# A nanobody against a Sinorhizobium PAS domain protein

The target is a PAS domain-containing protein from an unclassified Sinorhizobium. Its site spans helices, strands and loops, mixing aromatic and charged side chains with exposed backbone.

Target sequence: MAVETLPTMTDCAAPNGEPVYRSQQLRELLGYNLEELDGGGKSRLDGTLDAGVHPHDLAGAKERYAHSLATGEPYGRKHRLGRFDGEYRWVETRAAAMRDETATIVQWNVICPDIGGEVPTHAALA

Starting nanobody: QVQLQESGGGLVQAGGSLRLSCAASGNTFDTARDGWYRQAPGKEREFVAAIIWDIITRYADSVKGRFTISRDNAKNTVYLQMNSLKPEDTAVYYCASYPGFYWGQGTQVTVSS

The predicted pose of the binder on its target:
């Protein structure tokens, strides 16, 4: 059974959306650990979105994720995800609620596979 | 739109120090990823330092211990304190917010031996 071909860039989040686990592959892509976000006076979720998502994708991503958290509906969105060294990659982030037998959300499972594609890394002309 | 303006470059002797500044202007938003990059003649632009979420700092190996990145949120300004400068640090230095999309025009740093 090739379980290791399953999600490589993942988060697990509490019912309110706060990440509590981040896979090693995602930590390595971003270049910092999840716990380092705790010093900023905002939530880990806010830090993950603000620091990781390309600014032109950010407002849409925030709106869609807030909708999923409020309704329990699955989240899915392609966006650019930035590495600490300035390289952005296209990912398709998907999040789904895990529920117990009473349909209560107990966790969110998040994956963000790299889907390829070119992202400009050069300075924009002013 | 965000506009970035670098300053503080110049000519300095090896072993000296410079402090670069990158002032951001334009539409207001909190930047969560700022960085410094440099490009020497005939070379590709390379990463120097990043500050993420105002508290996480990362450095290229070639500058660790000599350079310090910081941010003053009240001024929307990112700094690069460069100490113990070497001729190999000679380059045009660019600041970036959300690297890949918002870049400054660059400031020349020249370190003479």
């Amino acid at each position: 059974m090739a379980v290791e071909t399953l999600p490589t860039m993942t988060d697990c989040a509490a019912p309110n959306g706060e990440p509590v686990y981040r896979s090693q592959q995602l930590r390595e892509l971003l270049g910092y650990n999840l716990e380092e976000l705790d010093g900023g006076g905002k939530s880990r979720l806010d830090g993950t979105l603000d620091a990781g998502v390309h600014p032109h994708d950010l407002a849409g991503a925030k709106e869609r994720y807030a909708h999923s958290l409020a309704t329990g509906e699955p989240y899915g969105r392609k966006h650019r995800l930035g590495r600490f060294d300035g390289e952005y990659r296209w990912v398709e982030t998907r999040a789904a609620a895990m529920r117990d037998e009473t349909a209560t959300i107990v966790q969110w499972n998040v994956i963000c596979p790299d889907i390829g594609g070119e992202v400009p890394t050069h300075a924009a002309l002013a | 739109q965000v506009q970035l303006q670098e300053s503080g470059g110049g000519l300095v002797q090896a072993g000296g120090s410079l402090r670069l500044s990158c002032a951001a202007s334009g539409n207001t938003f909190d930047t969560a990823r700022d960085g410094w990059y440099r490009q020497a003649p005939g070379k590709e632009r390379e990463f120097v330092a990043a500050i993420i979420w105002d508290i996480i700092t990362r450095y290229a190996d070639s500058v660790k211990g000599r350079f310090t990145i910081s941010r003053d949120n009240a001024k929307n300004t990112v700094y690069l304190q460069m100490n113990s400068l070497k001729p190999e640090d000679t380059a045009v230095y660019y600041c970036a917010s959300y690297p890949g999309f918002y870049w400054g025009q660059g400031t020349q740093v020249t370190v003479s031996s």

Numbering runs sequentially along each chain and follows no antibody scheme. All structures and binding effects here are computed predictions, not measurements.

The nanobody's CDR1 starts against target D50 and A51, CDR2 around target Y32, E36 and F84, and CDR3 beside target H54, P55 and H56. Each mutant is built on the current lead, the best design so far, and compared with it.

## The CDR loops across the site

Is the mutant with R33L in CDR1, W53L and I56K in CDR2, and P99Y in CDR3 a gain, a loss or neutral for binding? A large predicted loss, so the starting design stays. Originally, R33 hydrogen-bonds to the target's R83 backbone, W53 covers a patch including target L37 and K42, I56 rests on target Y32 and E36, and P99 meets target G86. The mutant cannot be placed reliably, and no single substitution can be blamed.

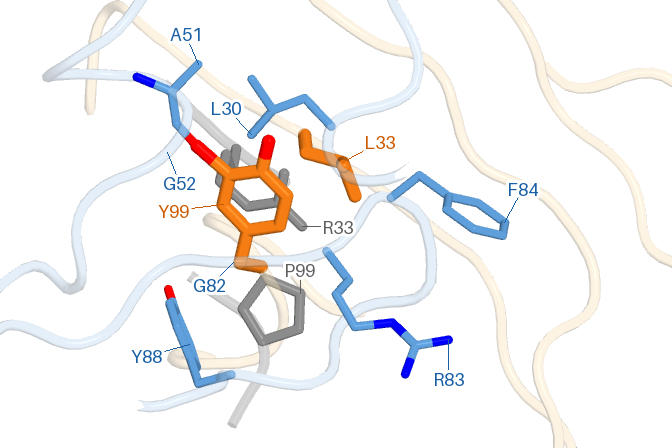
P99Y and R33L near target A51, R83, F84 and Y88, with old side chains gray, new ones orange and target residues blue. Throughout, dashed lines are the polar contacts of just the one model drawn; the description keeps to bonds found in a majority of the models.

Should we expect R33N, W53N, I55K and P99G, spread over the same loops, to keep, gain or lose binding? A large gain is likely, and this mutant becomes the current lead. N33 hydrogen-bonds to the backbone of target F84 in place of R83. N53 trades tryptophan's broad packing for hydrogen bonds to target K42 and the G47 backbone. K55 keeps isoleucine's contact with target G39 and adds a bond to the E36 backbone. G99 only brushes the target, while binder A50 now meets target F84. Polar groups may suit this exposed backbone, but the credit belongs to the set.

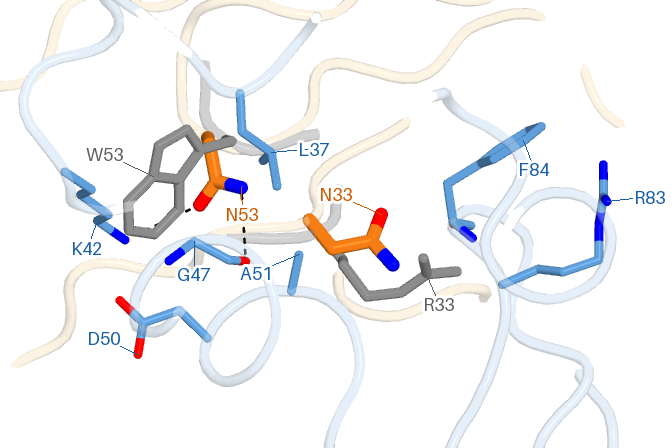
W53N and R33N with target K42, G47, R83 and F84.

Is I56F, in CDR2, enhancing, neutral or detrimental for affinity? Strongly detrimental, by prediction. Isoleucine fits against target Y32 and E36, whereas the mutant has no dependable placement. Both side chains are hydrophobic, so the rigid ring may simply be the wrong shape.

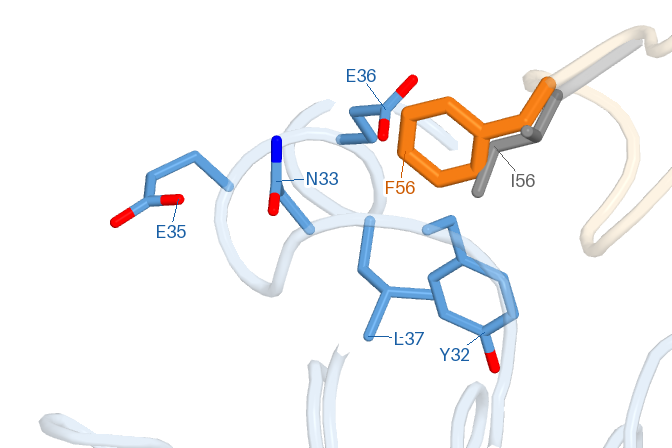
I56F laid onto the current lead's pose, beside target Y32, E36 and L37.

Do A32N and N33K in CDR1, with K55L in CDR2 and G99D in CDR3, improve complementarity? No, predicted binding worsens. N32 adds hydrogen bonds to target K42 and D50, and K33 exchanges target F84 for bonds to A51, R83 and Y88. However, L55 loses the bond to target E36, D99 finds no steady partner, and binder A50 and N53 lose contacts. The new bonds apparently do not repay these losses.

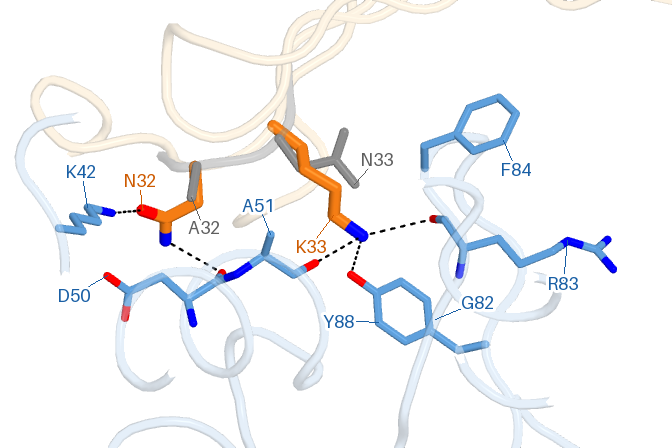
N33K and A32N with target K42, D50, A51, R83 and Y88.

Is binding lost with A32E in CDR1, N53S in CDR2, and Y98F and G100R in CDR3? Yes, it is predicted to decline sharply. E32 gains a salt bridge to target K42 and R100 reaches target G86, but S53 loses asparagine's hydrogen bonds and F98 no longer touches target Y88. A favorable charge pair does not rescue the combination.

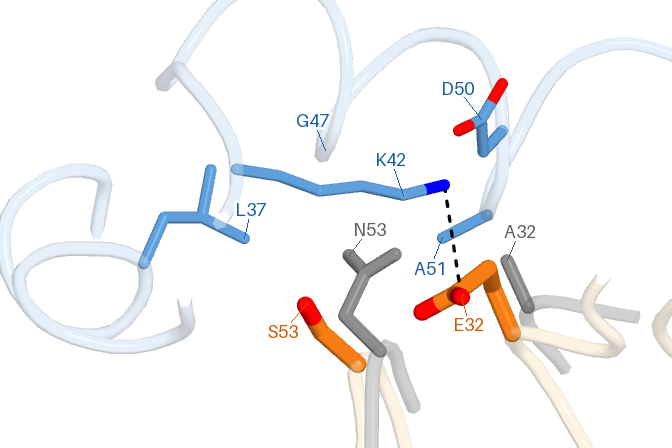
A32E and N53S with target L37, K42, G47 and D50.

## CDR3 and the tip of CDR2

Does Y98D, in CDR3, count as a gain, a loss or neutral? A large loss in computed binding. Tyrosine lies against target P55 and Y88, and with aspartate no convincing complex emerges. A short, charged side chain probably cannot replace that packing between rings.

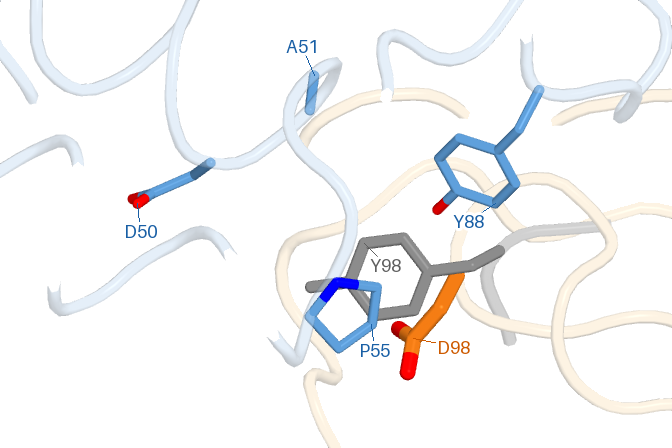
Y98D with target D50, P55 and Y88.

What is N53K, in CDR2, expected to do to binding? It is likely to weaken it greatly. Asparagine hydrogen-bonds to target K42 and the G47 backbone, while the mutant's position is uncertain. Lysine may be too long here, and would bring a positive charge near target K42.

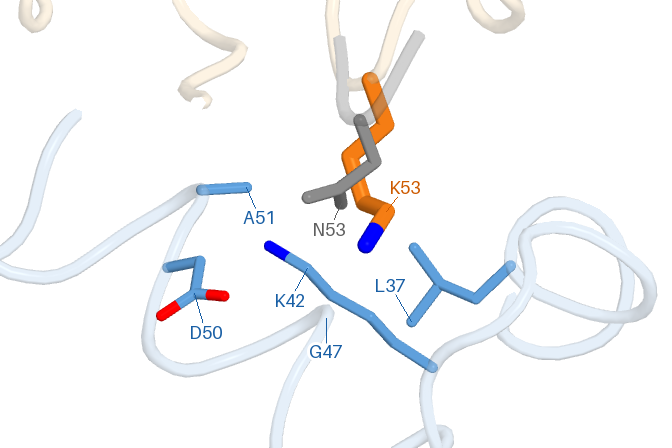
N53K with target L37, K42 and G47.

How would you classify A32W in CDR1, K55S in CDR2, and Y98M and G99H in CDR3? As very detrimental to modelled affinity. W32 reaches target K42, and H99 bonds to the backbones of target A51 and R83, where glycine made no such bonds. Meanwhile S55 loses the bond to target E36, M98 stops packing against target Y88, and binder N53 lets go of target K42. Filling one space may disturb the fit elsewhere.

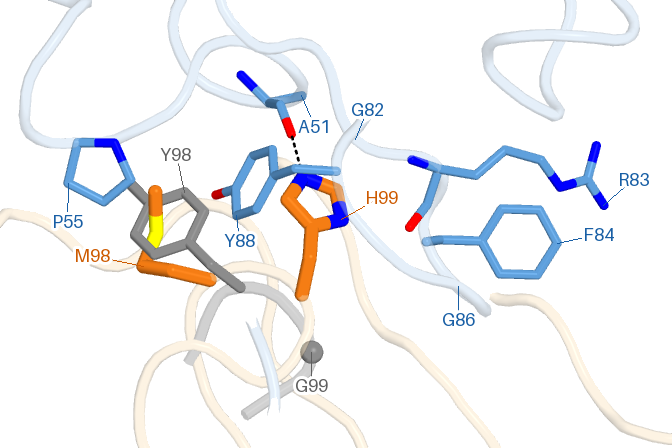
G99H and Y98M with target A51, P55, R83 and Y88.

Does the fit improve with I52L in CDR2 and Y98Q, F101L and Y102A in CDR3? No, predicted binding is far worse, with no trustworthy arrangement. In the current lead, I52 touches target Y32 and F84, Y98 and F101 share target P55, and Y102 has no stable contact. Removing both contacting rings is a plausible cause, though it is not isolated.

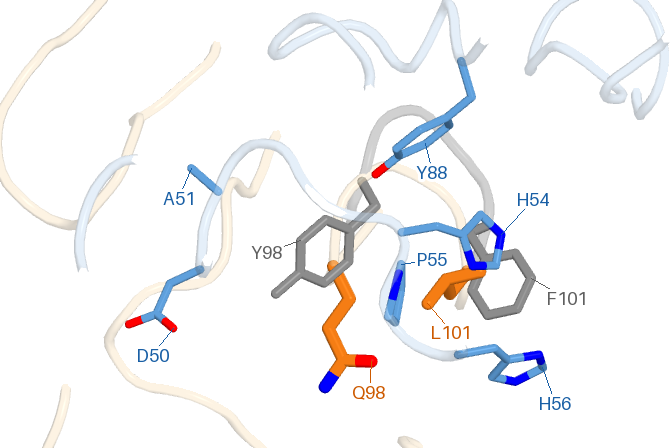
F101L and Y98Q laid onto the current lead's pose, beside target H54, P55, H56 and Y88.

Is binding lost with K55N, in CDR2? No, it is predicted to improve, and this mutant becomes the current lead. Like lysine, asparagine bonds to the target's E36 backbone and lies against G39 and G40. The difference is in its neighbors: binder N53 moves from target K42 and G47 to L37, which binder I56 now also touches. The shorter, neutral side chain may let the loop settle better against this helix.

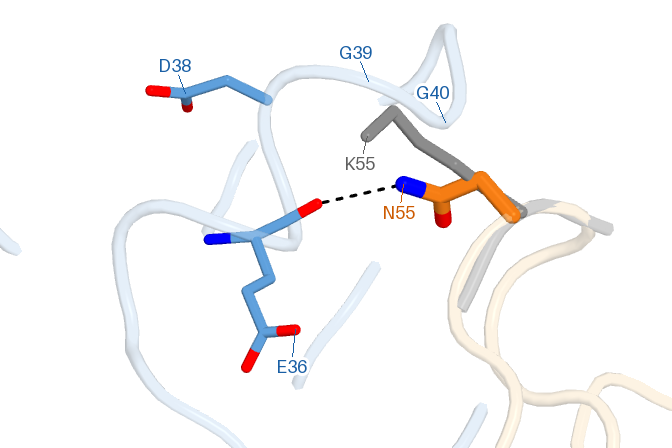
K55N with target E36, G39 and G40.

Is F101D, in CDR3, a gain, a loss or neutral? A loss in predicted binding. Phenylalanine spans target H54, P55 and H56, while aspartate holds only H56. Its new hydrogen bond there seems a poor exchange for the ring's broad surface.

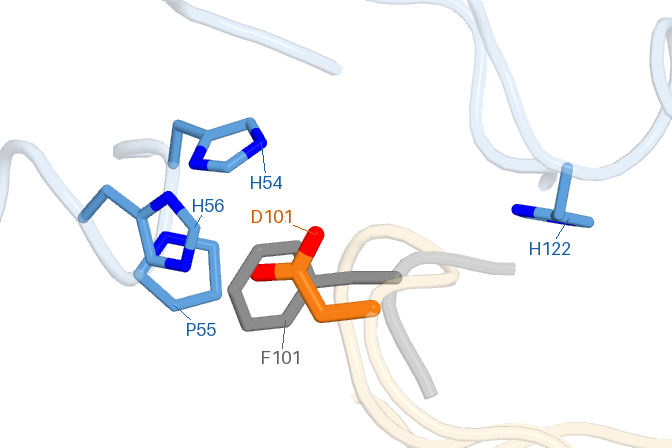
F101D with target H54, P55 and H56.

## The loops facing target L37, P55 and F84

Would N33R in CDR1, N53W and N55R in CDR2, and F101Y in CDR3 keep, gain or lose binding? A large loss is expected. R33 bonds to target G82, R83 and Y88, R55 adds a bond to target D38, and Y101 one to target H56. Yet binder positions 33, 50 and 52 all leave target F84, and positions 53 and 56 leave target L37. The bulkier residues may displace useful hydrophobic packing.

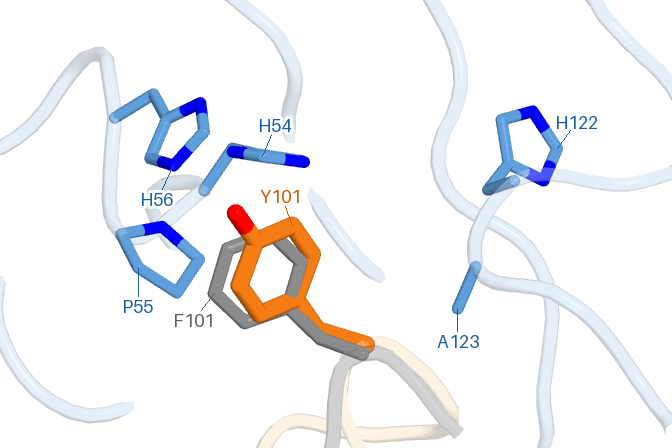
F101Y with target H54, P55, H56 and H122.

Are N53S and I56V in CDR2, with Y98V and F101Q in CDR3, enhancing, neutral or detrimental? Severely detrimental to computed affinity. The replaced CDR2 residues both touch target L37, and the CDR3 rings both touch target P55. Trimming them probably removes too much surface, though the mutant's contacts cannot be read reliably.

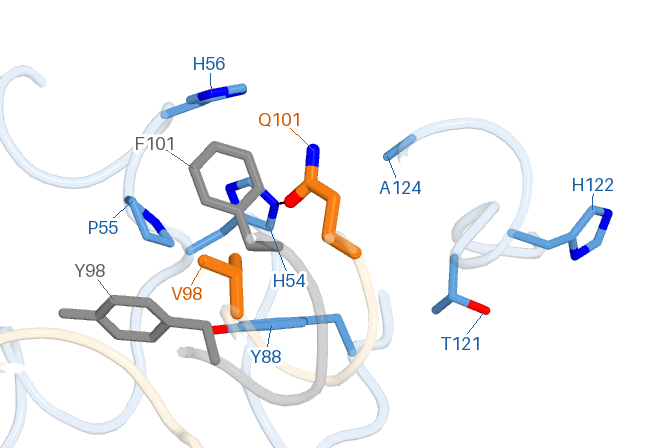
Y98V and F101Q with target H54, P55, H56 and Y88.

Do N33L in CDR1, A50G and N53S in CDR2, and G100F in CDR3 make a better match? No, modelled binding worsens greatly. Beforehand, N33 and A50 rest on target F84, N53 bonds to target L37, and G100 grazes target H122 and A123. With no clear placement for the mutant, the cause stays unresolved.

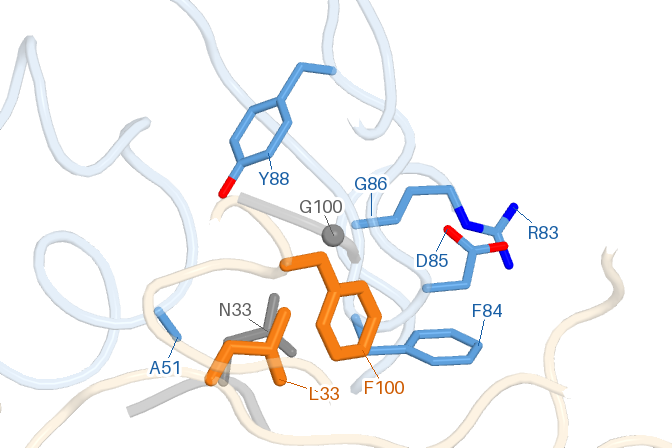
G100F and N33L with target A51, F84, G86 and Y88.

Does G99Y, in CDR3, cost binding? Yes, a steep decline is predicted. Glycine skims target D85 and G86, while tyrosine presses against both and E87. Elsewhere, binder N53 leaves target L37 and binder R58 loses its packing on target Y32. The ring may shift the nanobody enough to unsettle CDR2.

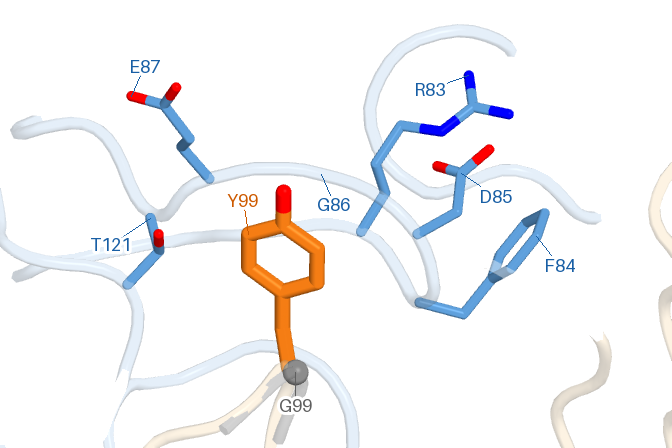
G99Y with target D85, G86 and E87.

## Individual side chains around the site

Is N55S, in CDR2, best called a gain, a loss or neutral? A loss in expected binding. Serine drops the hydrogen bond to the target's E36 backbone and hardly reaches G39 and G40, while binder N53 loses its bond to target L37. Serine is polar but seems too short.

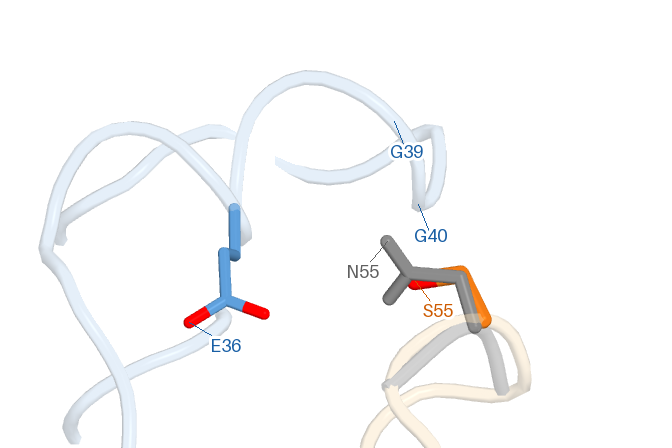
N55S with target E36, G39 and G40.

Is F101Y alone, in CDR3, expected to keep, gain or lose binding? It is likely to lose binding. The ring still covers target H54, P55 and H56, and gains a hydrogen bond to H56, so local contacts do not explain the result. Binder N53 does shift from target L37 to G47, which may contribute.

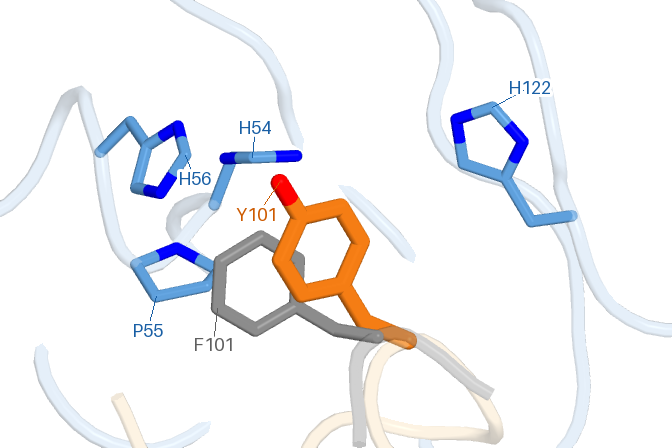
F101Y with target H54, P55 and H56.

How should the effect of F29Y, in CDR1, be classified? As roughly neutral for predicted affinity, and the current lead stays. Neither ring holds a steady contact with the target, so the added hydroxyl presumably has little to act on.

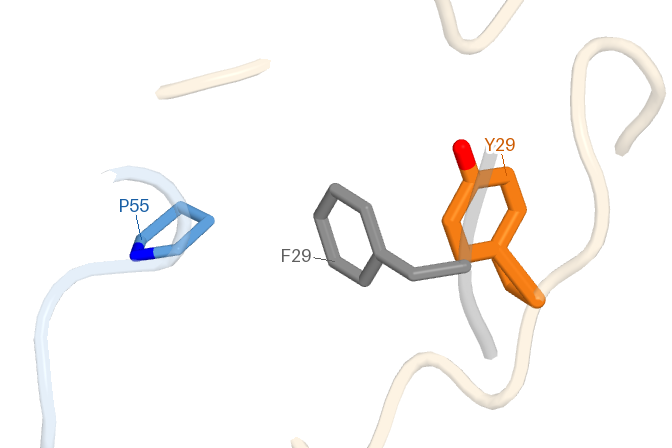
F29Y with target P55.

Does Y98M, in CDR3, improve complementarity? No, computed binding is much worse. Methionine still touches target P55, and its backbone bonds to target Y88. But tyrosine's packing on target Y88 and its bond to the target's D50 backbone disappear, and binder D30 comes close to the like charge of target D50. A flexible hydrophobic chain seems an inadequate substitute.

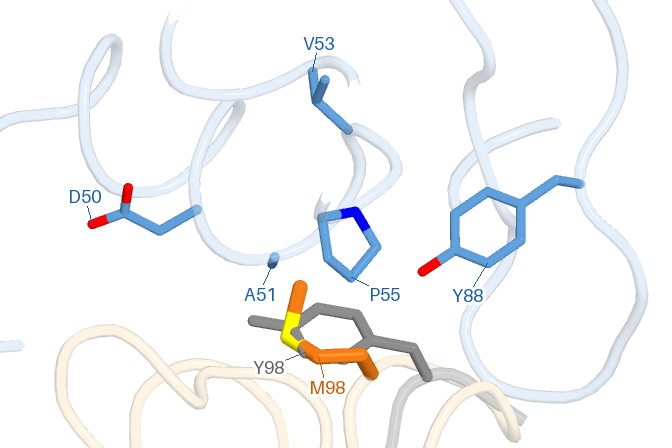
Y98M with target D50, P55 and Y88.

## The whole interface

The best design carries R33N, W53N, I55N and P99G relative to the start. It is predicted to bind far better than the starting nanobody, with a confidently modelled interface.

Final sequence: QVQLQESGGGLVQAGGSLRLSCAASGNTFDTANDGWYRQAPGKEREFVAAIINDNITRYADSVKGRFTISRDNAKNTVYLQMNSLKPEDTAVYYCASYGGFYWGQGTQVTVSS

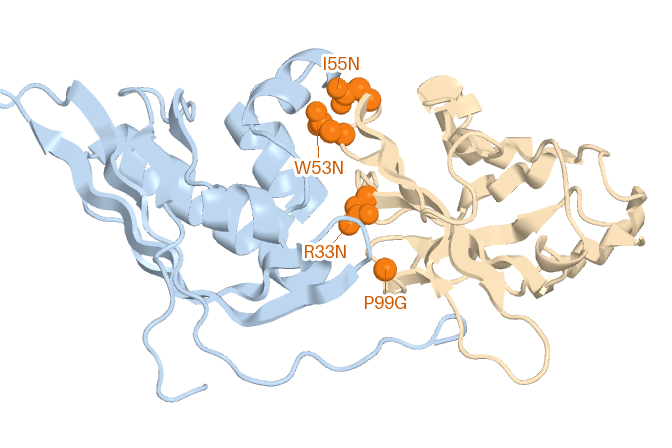
The final complex, with the target pale blue, the binder pale orange and side chains that differ from the start as orange spheres.

What does this target want from a binder? The predictions favor aromatic rings around target P55: tyrosine at binder position 98 and phenylalanine at 101, where even tyrosine does worse. Along the helix bearing target E36 and L37, they favor asparagines at binder positions 53 and 55, which are neutral and able to bond to backbone, and isoleucine at 56.

Target F84 is surrounded by binder N33, F47, A50, I52 and R58. Binder R58 also forms a salt bridge with target E36, and framework Y37 bonds to the target's D85 backbone, although none of these positions is tested alone.

The predictions favor keeping glycine at binder position 99, and avoiding large rings at 56 and 99, lysine at 53, serine at 55, methionine at 98, and aspartate at 98 or 101. They also argue against adding hydrogen bonds or salt bridges at the expense of existing packing on target L37, P55, F84 and Y88.